A glutamate lies on a β-strand of the YwpF-like protein from Jeotgalibacillus, a negative charge with an isoleucine on one side and a phenylalanine on the other. A binder covering this sheet has to deal with both kinds of chemistry. Here we follow a ranked series of variants of a 76-residue helical minibinder.

The target sequence: MKTFKLIQLQIVEEEQTRQFDLIDGLIINKEDDKQTWILEAFLPGADYDYFKDIQQKREDLEVWAVITSNKNDPAAFFAHVHEVKHVADKISVLFTGHLRNRRNEYAEQLLDHLVSTSDLSGEKLLEEFRDQMKERPRLKKV

The starting binder: SRRVRRRLNRSLRKMRRVVRKIKRVKAQAEIDYDRLEALKDRFFDMLLEHLEMMQELPSIADYAEFRNELAKVFNQ

Predicted starting complex, target first:
């Protein structure tokens, strides 16, 4: 298991990504086959109702976290709020979730898309798959 | 409070013991991966409970203190 400093926290909403004023935070990698993570965020008290509502509704979240250095690209997690509590005039929010493997997720979706929308097979299918994995175009459903 | 701090210190000691067990298993010539996975699962549960107990601390200073103490568990 490894720990890292949480630098930035964003929650993906329907039309925007909402950034929070992160006071401090910790992110823990279990280093298991399921890619299990804990995120701990220390935030202003004003954010309490937002996270409490998510917890009570048992909503799944897409969380974007910058880890270790503000120069790093965000990592994406599927997570839920495990617990949120007041600590003095701040809050502590605990998330449990999984690091997204966006490359593998896209690859599976691309294969499904190509099989569903084309007559390609054999080497032609492989060539098209390899070519599109380089560009990763948006996949439109019919 | 003094009760919460005592629970957290006991939790830290238990977690350090499990980390030592994990290190022993990983140092073996033939790694028992079933035991290693079970120890990781146990540690993860203890860690989540520890973080929940930290949420019961009454002050920002106490919370920051125990975050630092938790980080030491991973550096042993």
């Amino acid at each position: 298991m490894k720990t890292f400093k949480l630098i930035q926290l964003q929650i993906v909403e329907e039309e925007q990504t909402r950034q929070f004023d992160l006071i401090d935070g910790l992110i823990i990698n279990k280093e298991d086959d399921k890619q299990t993570w804990i995120l701990e965020a220390f935030l202003p008290g004003a954010d309490y109702d937002y996270f409490k509502d998510i917890q009570q509704k048992r909503e799944d979240l897409e969380v974007w976290a910058v880890i270790t250095s503000n120069k790093n690209d965000p990592a994406a997690f599927f997570a839920h709020v495990h617990e949120v509590k007041h600590v003095a005039d701040k809050i502590s929010v605990l998330f449990t979730g999984h690091l997204r493997n966006r490359r593998n997720e896209y690859a599976e979706q691309l294969l499904d898309h190509l099989v569903s929308t084309s007559d390609l097979s054999g080497e032609k299918l492989l060539e098209e798959f390899r070519d599109q994995m380089k560009e990763r175009p948006r996949l439109k459903k019919v | 409070s003094r009760r919460v701090r005592r629970r957290l210190n006991r939790s830290l000691r238990k977690m350090r013991r499990v980390v030592r067990k994990i290190k022993r298993v990983k140092a073996q010539a033939e790694i028992d991966y079933d035991r290693l996975e079970a120890l990781k699962d146990r540690f993860f549960d203890m860690l989540l409970e520890h973080l929940e107990m930290m949420q019961e601390l009454p002050s920002i200073a106490d919370y920051a203190e125990f975050r630092n103490e938790l980080a030491k568990v991973f550096n042993q």

That glutamate is the target's Glu40. At the start, Tyr63 and Arg67 reach it from the binder's third helix, while the second helix runs across the target's Lys30, Ile38, His82 and Leu94. Every structure and every effect on binding here comes from a model's predictions, and none is measured. Each mutant is made from the running best and compared with it.

## Valine at 67

What happens when p.Arg67Val puts a small hydrophobic residue on helix 3? Predicted affinity is far lower. Arg67 forms salt bridges with the target's Asp24 and Glu40, and with valine the model cannot place the binder reliably. Valine probably lacks both the reach and the charge for this acidic pair.

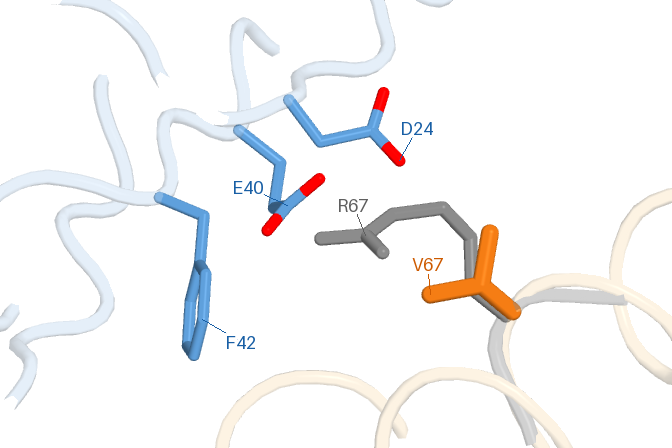
The p.Arg67Val mutant laid onto the earlier pose, with the old side chain gray, the new one orange, and target Asp24, Glu40 and Phe42 blue. Dashes in these pictures mark polar contacts in a single prediction; some don't hold up in repeat predictions, and the text doesn't count them.

## Leucine at 43

How does helix 2 take p.Phe43Leu? The mutant is far superior by the score and becomes the running best. Both side chains rest against the target's Met1. Elsewhere, binder Leu51 gains contact with target Glu40 and binder Ile60 with target Ala88, while binder Phe74 leaves target Ile28. The smaller residue may let the helices settle differently on the sheet.

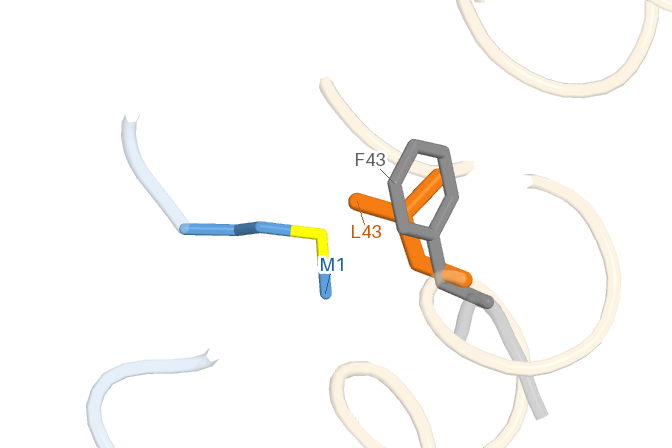
The p.Phe43Leu mutation beside target Met1.

## Tryptophan at 57

What does p.Leu57Trp do in the loop between helices 2 and 3? It is predicted to diminish binding sharply. Leu57 only grazes the target's Val87, yet the mutant has no dependable bound arrangement. That slight contact does not explain so large an effect, though the bulky ring might disturb the binder's own fold.

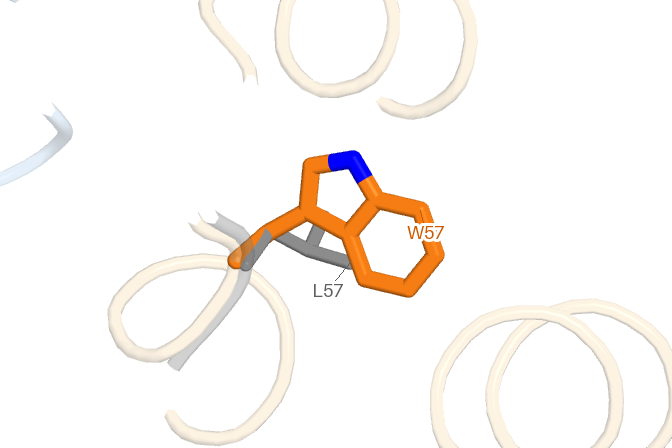
The p.Leu57Trp mutation, with no target residue near enough to draw.

## Glutamine at 65, leucine at 74

And two changes on helix 3, p.Glu65Gln/p.Phe74Leu? This mutant ranks higher, and both mutations carry forward. Position 65 has no lasting contact with the target in either form. Phe74 lies against target Met1 and Thr3, whereas Leu74 meets Thr3 and Ile28. Binder Asn75 gains a hydrogen bond to the Thr3 backbone, and binder Leu48 loses target Ile38. The contacts change mostly around 74, but neither mutation is tested alone.

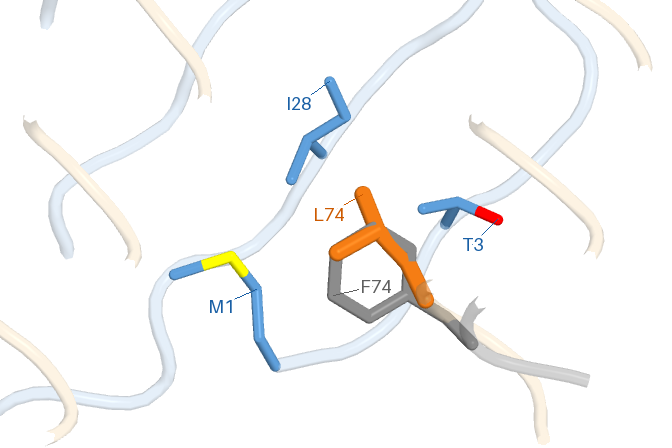
The p.Phe74Leu mutation among target Met1, Thr3 and Ile28.

## Histidine at 52

Where does p.Glu52His rank? Far lower than the running best. On helix 2, Glu52 leans on the target's His82 and hydrogen-bonds to it, while histidine merely brushes target Glu83 and Lys85. The binder's Leu48 and Leu51 also lose packing, which suggests that the link to His82 helps seat this stretch of helix.

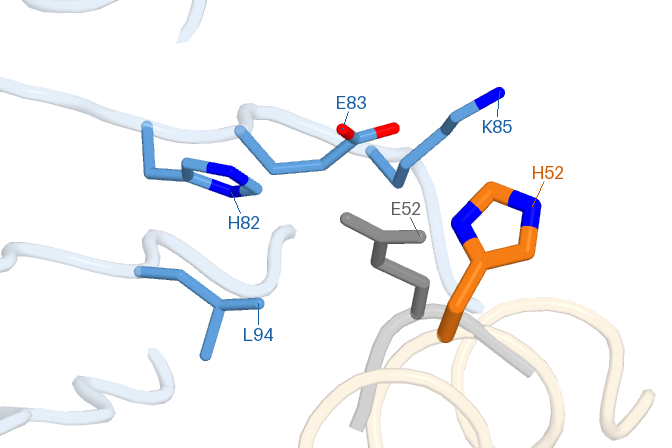
The p.Glu52His mutation with target His82, Glu83, Lys85 and Leu94.

## Aspartate at 72

Does reversing a charge with p.Lys72Asp matter? Predicted affinity is essentially unchanged, and Lys72 stays. Neither side chain keeps contact with the target from this spot on helix 3, which probably explains the indifference.

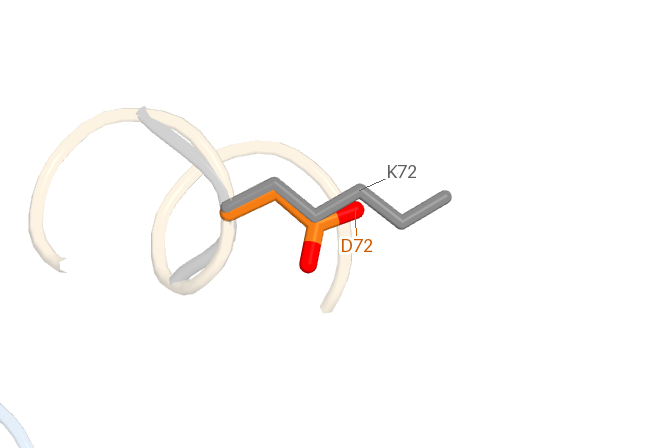
The p.Lys72Asp mutation, with no target residue in drawing range.

## Tyrosine at 74

How does p.Leu74Tyr fare near the binder's C-terminus? The calculation strongly disfavors it. Like the earlier phenylalanine, tyrosine touches target Met1 and Thr3 while missing Ile28, and binder Asn75 loses its hydrogen bond to the Thr3 backbone. An aromatic ring seems to fit this corner less well than leucine's branched chain.

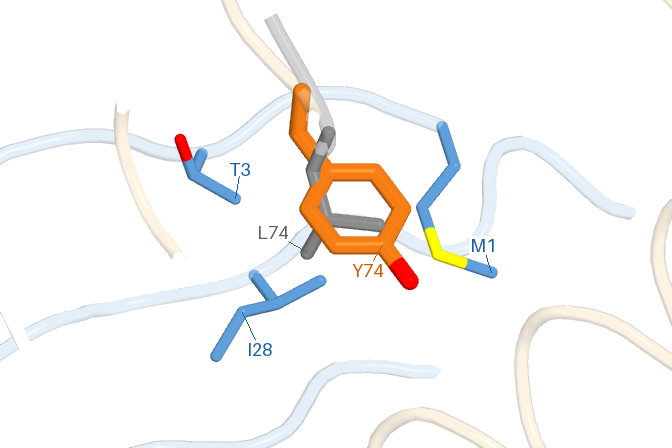
The p.Leu74Tyr mutation near target Met1, Thr3 and Ile28.

## Leucines at 56 and 67

What comes of exchanging two charges for leucines in p.Glu56Leu/p.Arg67Leu? The result is far inferior by the score. Glu56, on helix 2, pairs with the target's Lys85, and Arg67 with its Asp24 and Glu40. Leucine can form none of these salt bridges, and the model finds no convincing placement. The cost cannot be divided between the two mutations.

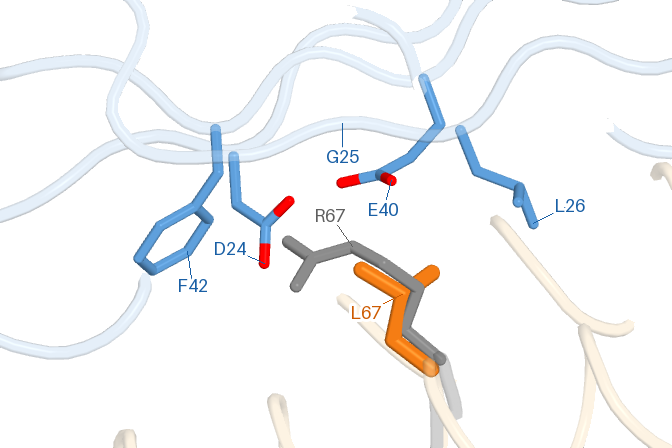
The p.Arg67Leu mutation laid onto the earlier pose, with target Asp24, Gly25, Leu26, Glu40 and Phe42.

## Tyrosine at 67

Can a large polar ring stand in for arginine, as in p.Arg67Tyr? This mutant ranks far lower. Arginine combines its salt bridges with packing against target Asp24 and Leu26, whereas the tyrosine mutant's position on the target is uncertain. Bulk and a hydroxyl apparently cannot replace a positive charge.

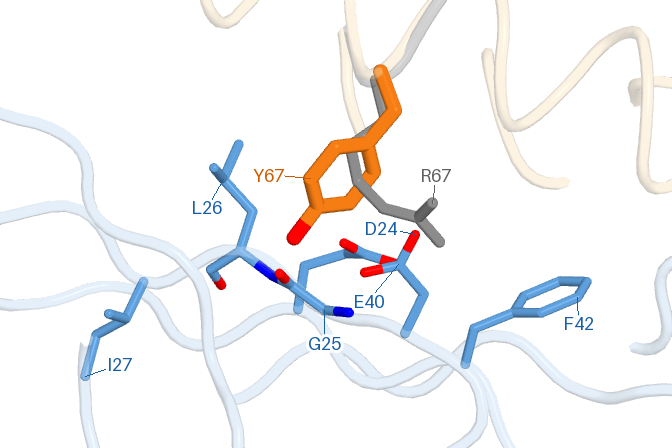
The p.Arg67Tyr mutation laid onto the earlier pose, with target residues including Asp24, Leu26 and Glu40.

## Glutamine at 52, threonine at 59

What about a conservative pair, p.Glu52Gln/p.Ser59Thr? Predicted affinity is lower. Gln52 keeps the hydrogen bond and packing with target His82, and Thr59, in the loop, skims target Val87 just as serine does. Binder Leu48 regains target Ile38, while binder Ile60 loses target Ala88. These small shifts offer no clear cause, and either mutation could be responsible.

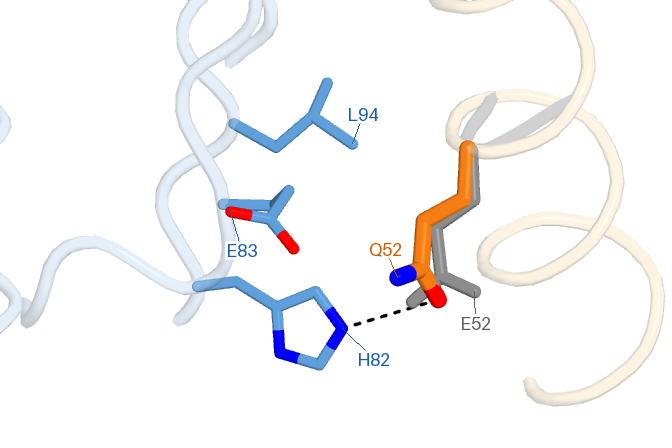
The p.Glu52Gln mutation beside target His82, Glu83 and Leu94.

## Tyrosine at 47

How does helix 2 respond to p.Leu47Tyr? The mutation is predicted to diminish binding greatly. Leu47 sits on the target's Ile28 and Ile38, and tyrosine keeps Ile28 but trades Ile38 for Leu94. The binder's Phe44 and Leu51 lose packing, while its Glu37 meets the target loop at Asp32 and Asp33. The ring may be pushing the helix out of position.

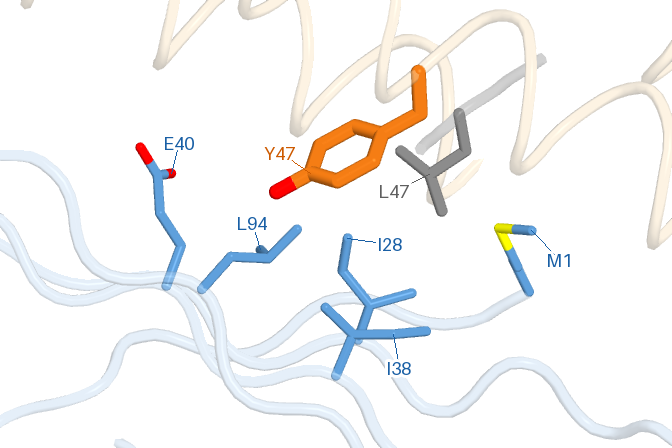
The p.Leu47Tyr mutation with target Met1, Ile28, Ile38, Glu40 and Leu94.

## Leucine at 44, arginine at 63

What if p.Phe44Leu/p.Tyr63Arg replaces an aromatic residue on each contacting helix? The mutant is heavily disfavored by the calculation. Phe44 spans the target's Met1, Lys30, Thr36 and Ile38. Tyr63 hydrogen-bonds to target Glu40 and Ser92 while lying against Phe42 and Val87. With both replaced, no trustworthy complex emerges, and we cannot tell which loss matters more.

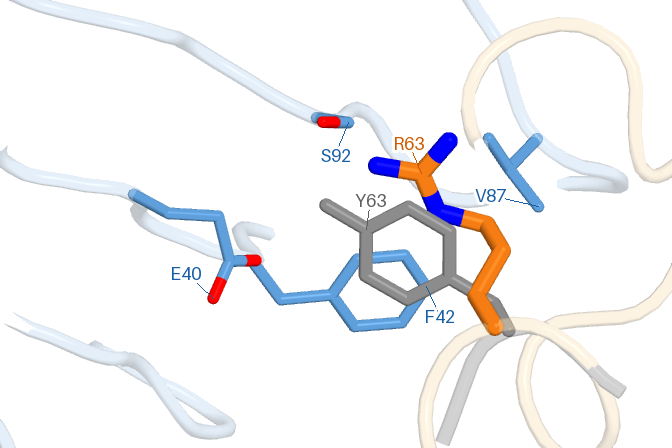
The p.Tyr63Arg mutation laid onto the earlier pose, with target Glu40, Phe42, Val87 and Ser92.

## Lysine at 51

What does a positive charge from p.Leu51Lys bring to helix 2? Predicted affinity is much lower. Leu51 nestles against the target's Ile38, Glu40 and Leu94. Lysine keeps Leu94, forms a salt bridge with Glu40 and hydrogen-bonds to target Ser92, but the binder's Phe44 and Leu47 lose packing. Burying a charge means stripping away its water, and the new polar contacts probably do not repay that cost.

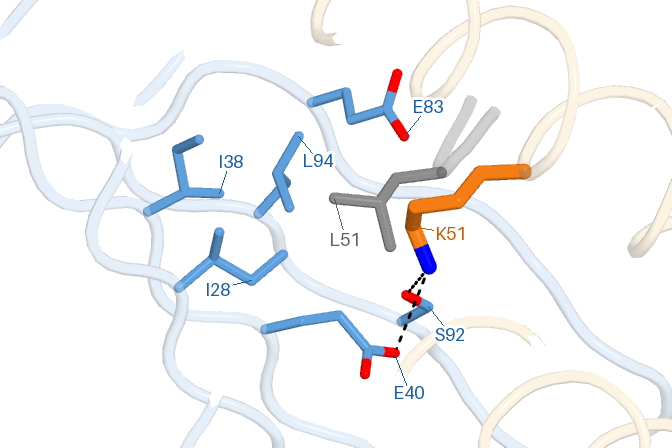
The p.Leu51Lys mutation among target residues including Ile38, Glu40, Ser92 and Leu94.

## Alanine at 47

What happens when p.Leu47Ala cuts a side chain back to a methyl group? It is predicted to boost binding, and the mutant becomes the running best. Alanine gives up leucine's packing on target Ile28 and Ile38, keeping only a faint touch of Ile28. Binder Leu51 also loses Ile38, but binder Phe44, Leu48 and Leu74 gain target Trp37, Ile38 and Met1, respectively. Together with the tyrosine result, this suggests that less bulk at 47 lets other residues fit more closely.

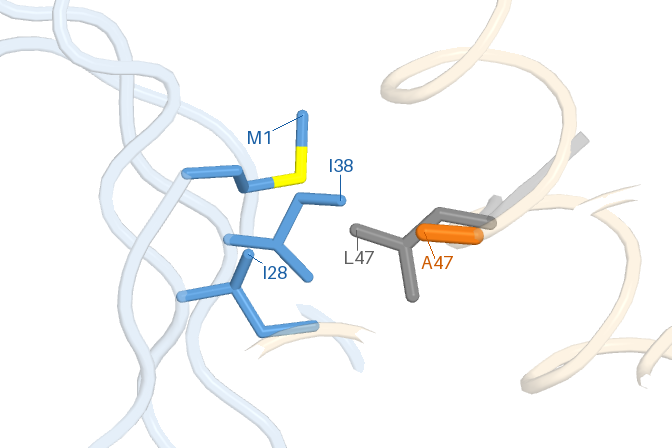
The p.Leu47Ala mutation facing target Met1, Ile28 and Ile38.

## Lysine at 67

How does p.Arg67Lys compare? It ranks about level, so arginine stays. Lysine preserves the salt bridges to target Asp24 and Glu40 and the contact with Leu26, although binder Leu70 loses its own contact there. A positive charge on a long, flexible chain appears to be what counts.

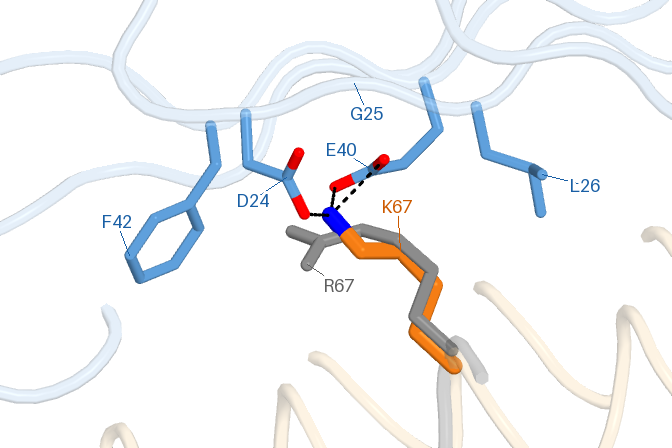
The p.Arg67Lys mutation with target Asp24, Gly25, Leu26, Glu40 and Phe42.

## Alanine at 41, methionine at 63

Where does p.Asp41Ala/p.Tyr63Met land? It is inferior by the score. On helix 2, alanine loses Asp41's salt bridge to target Lys30. Met63 still covers target Phe42 and Val87 but lacks tyrosine's hydrogen bonds to Glu40 and Ser92. Either polar loss, or both, could account for the drop.

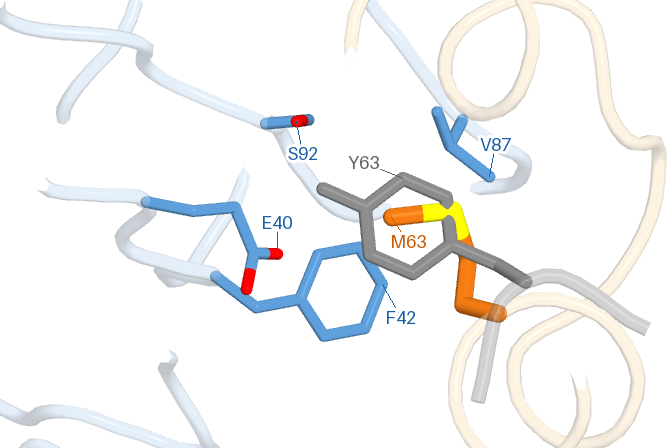
The p.Tyr63Met mutation beside target Glu40, Phe42, Val87 and Ser92.

## Lysines at 37 and 67

What is the effect of p.Glu37Lys/p.Arg67Lys? The calculation shows no real preference, and neither mutation is kept. Glu37, on helix 2, sits near the like-charged target Asp32, whereas Lys37 finds no regular partner. Lys67 again bridges target Asp24 and Glu40. Since p.Arg67Lys alone is also neutral, relieving the apparent repulsion at 37 seems to be worth little.

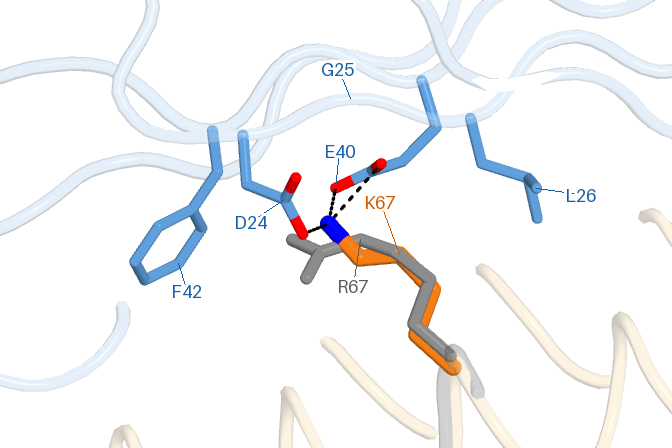
The p.Arg67Lys mutation in this double mutant, with target Asp24, Gly25, Leu26, Glu40 and Phe42.

## Serine at 44, asparagine at 67

How do the smaller polar residues of p.Phe44Ser/p.Arg67Asn perform? The mutant ranks much lower. Of the broad target patch under Phe44, serine retains only Lys30. Asn67 hydrogen-bonds to target Glu40 but forms no salt bridges, and binder Lys40 loses its hydrogen bond to the backbone of target Glu31. Both mutations plausibly contribute.

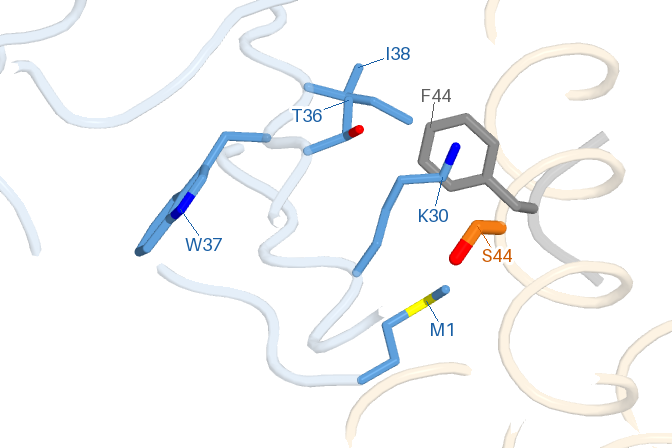
The p.Phe44Ser mutation with target Met1, Lys30, Thr36, Trp37 and Ile38.

## Phenylalanine at 58

Does p.Pro58Phe make a difference in the loop before helix 3? Predicted affinity stays about the same, and proline remains. Both residues only just reach the target's Ala88, so the ring seems to find no useful surface.

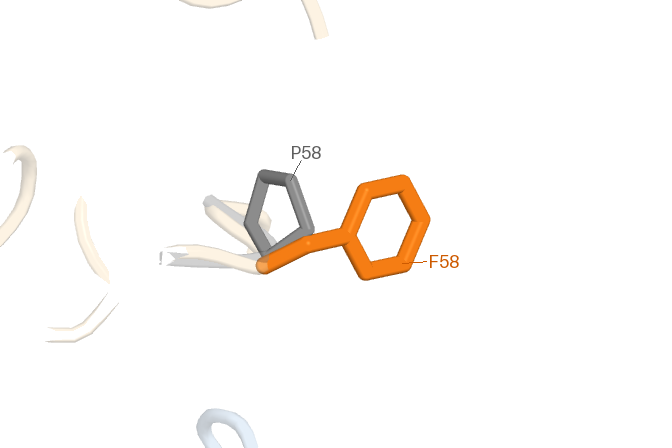
The p.Pro58Phe mutation, with no target residue close enough to show.

## The design and its lessons

The best design overall is p.Phe43Leu/p.Leu47Ala/p.Glu65Gln/p.Phe74Leu, which ranks far higher than the start and has a confidently predicted interface.

Its sequence: SRRVRRRLNRSLRKMRRVVRKIKRVKAQAEIDYDRLEALKDRLFDMALEHLEMMQELPSIADYAQFRNELAKVLNQ

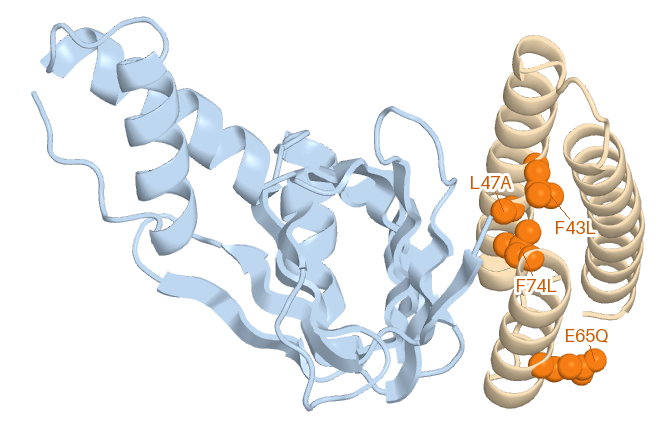
The whole final complex, with the target pale blue, the binder pale orange, and side chains that differ from the start as orange spheres.

So what does this target want? Most clearly, the predictions favor a long, positively charged side chain at binder position 67, facing target Asp24 and Glu40. Arginine and lysine serve about equally, and every mutant with an uncharged residue there ranks far lower. The same acidic patch does not make lysine welcome at binder position 51, where leucine is strongly preferred.

The favored design also keeps Phe44 spread over the target patch around Ile38, Tyr63 bonded to target Glu40 and Ser92, and Asp41 paired with target Lys30, although the evidence for these comes from double mutants. Binder Glu52 holds target His82, and histidine is a poor substitute. The binder's Leu48, Gln55 and Ile60 contribute further contacts but are never varied.

Around those residues, the predictions favor modest aliphatic side chains: leucine at binder positions 43 and 74, and alanine at 47. They argue against aromatic rings at those three sites and against tryptophan at 57, while the changes tried at 37, 58 and 72 make little difference.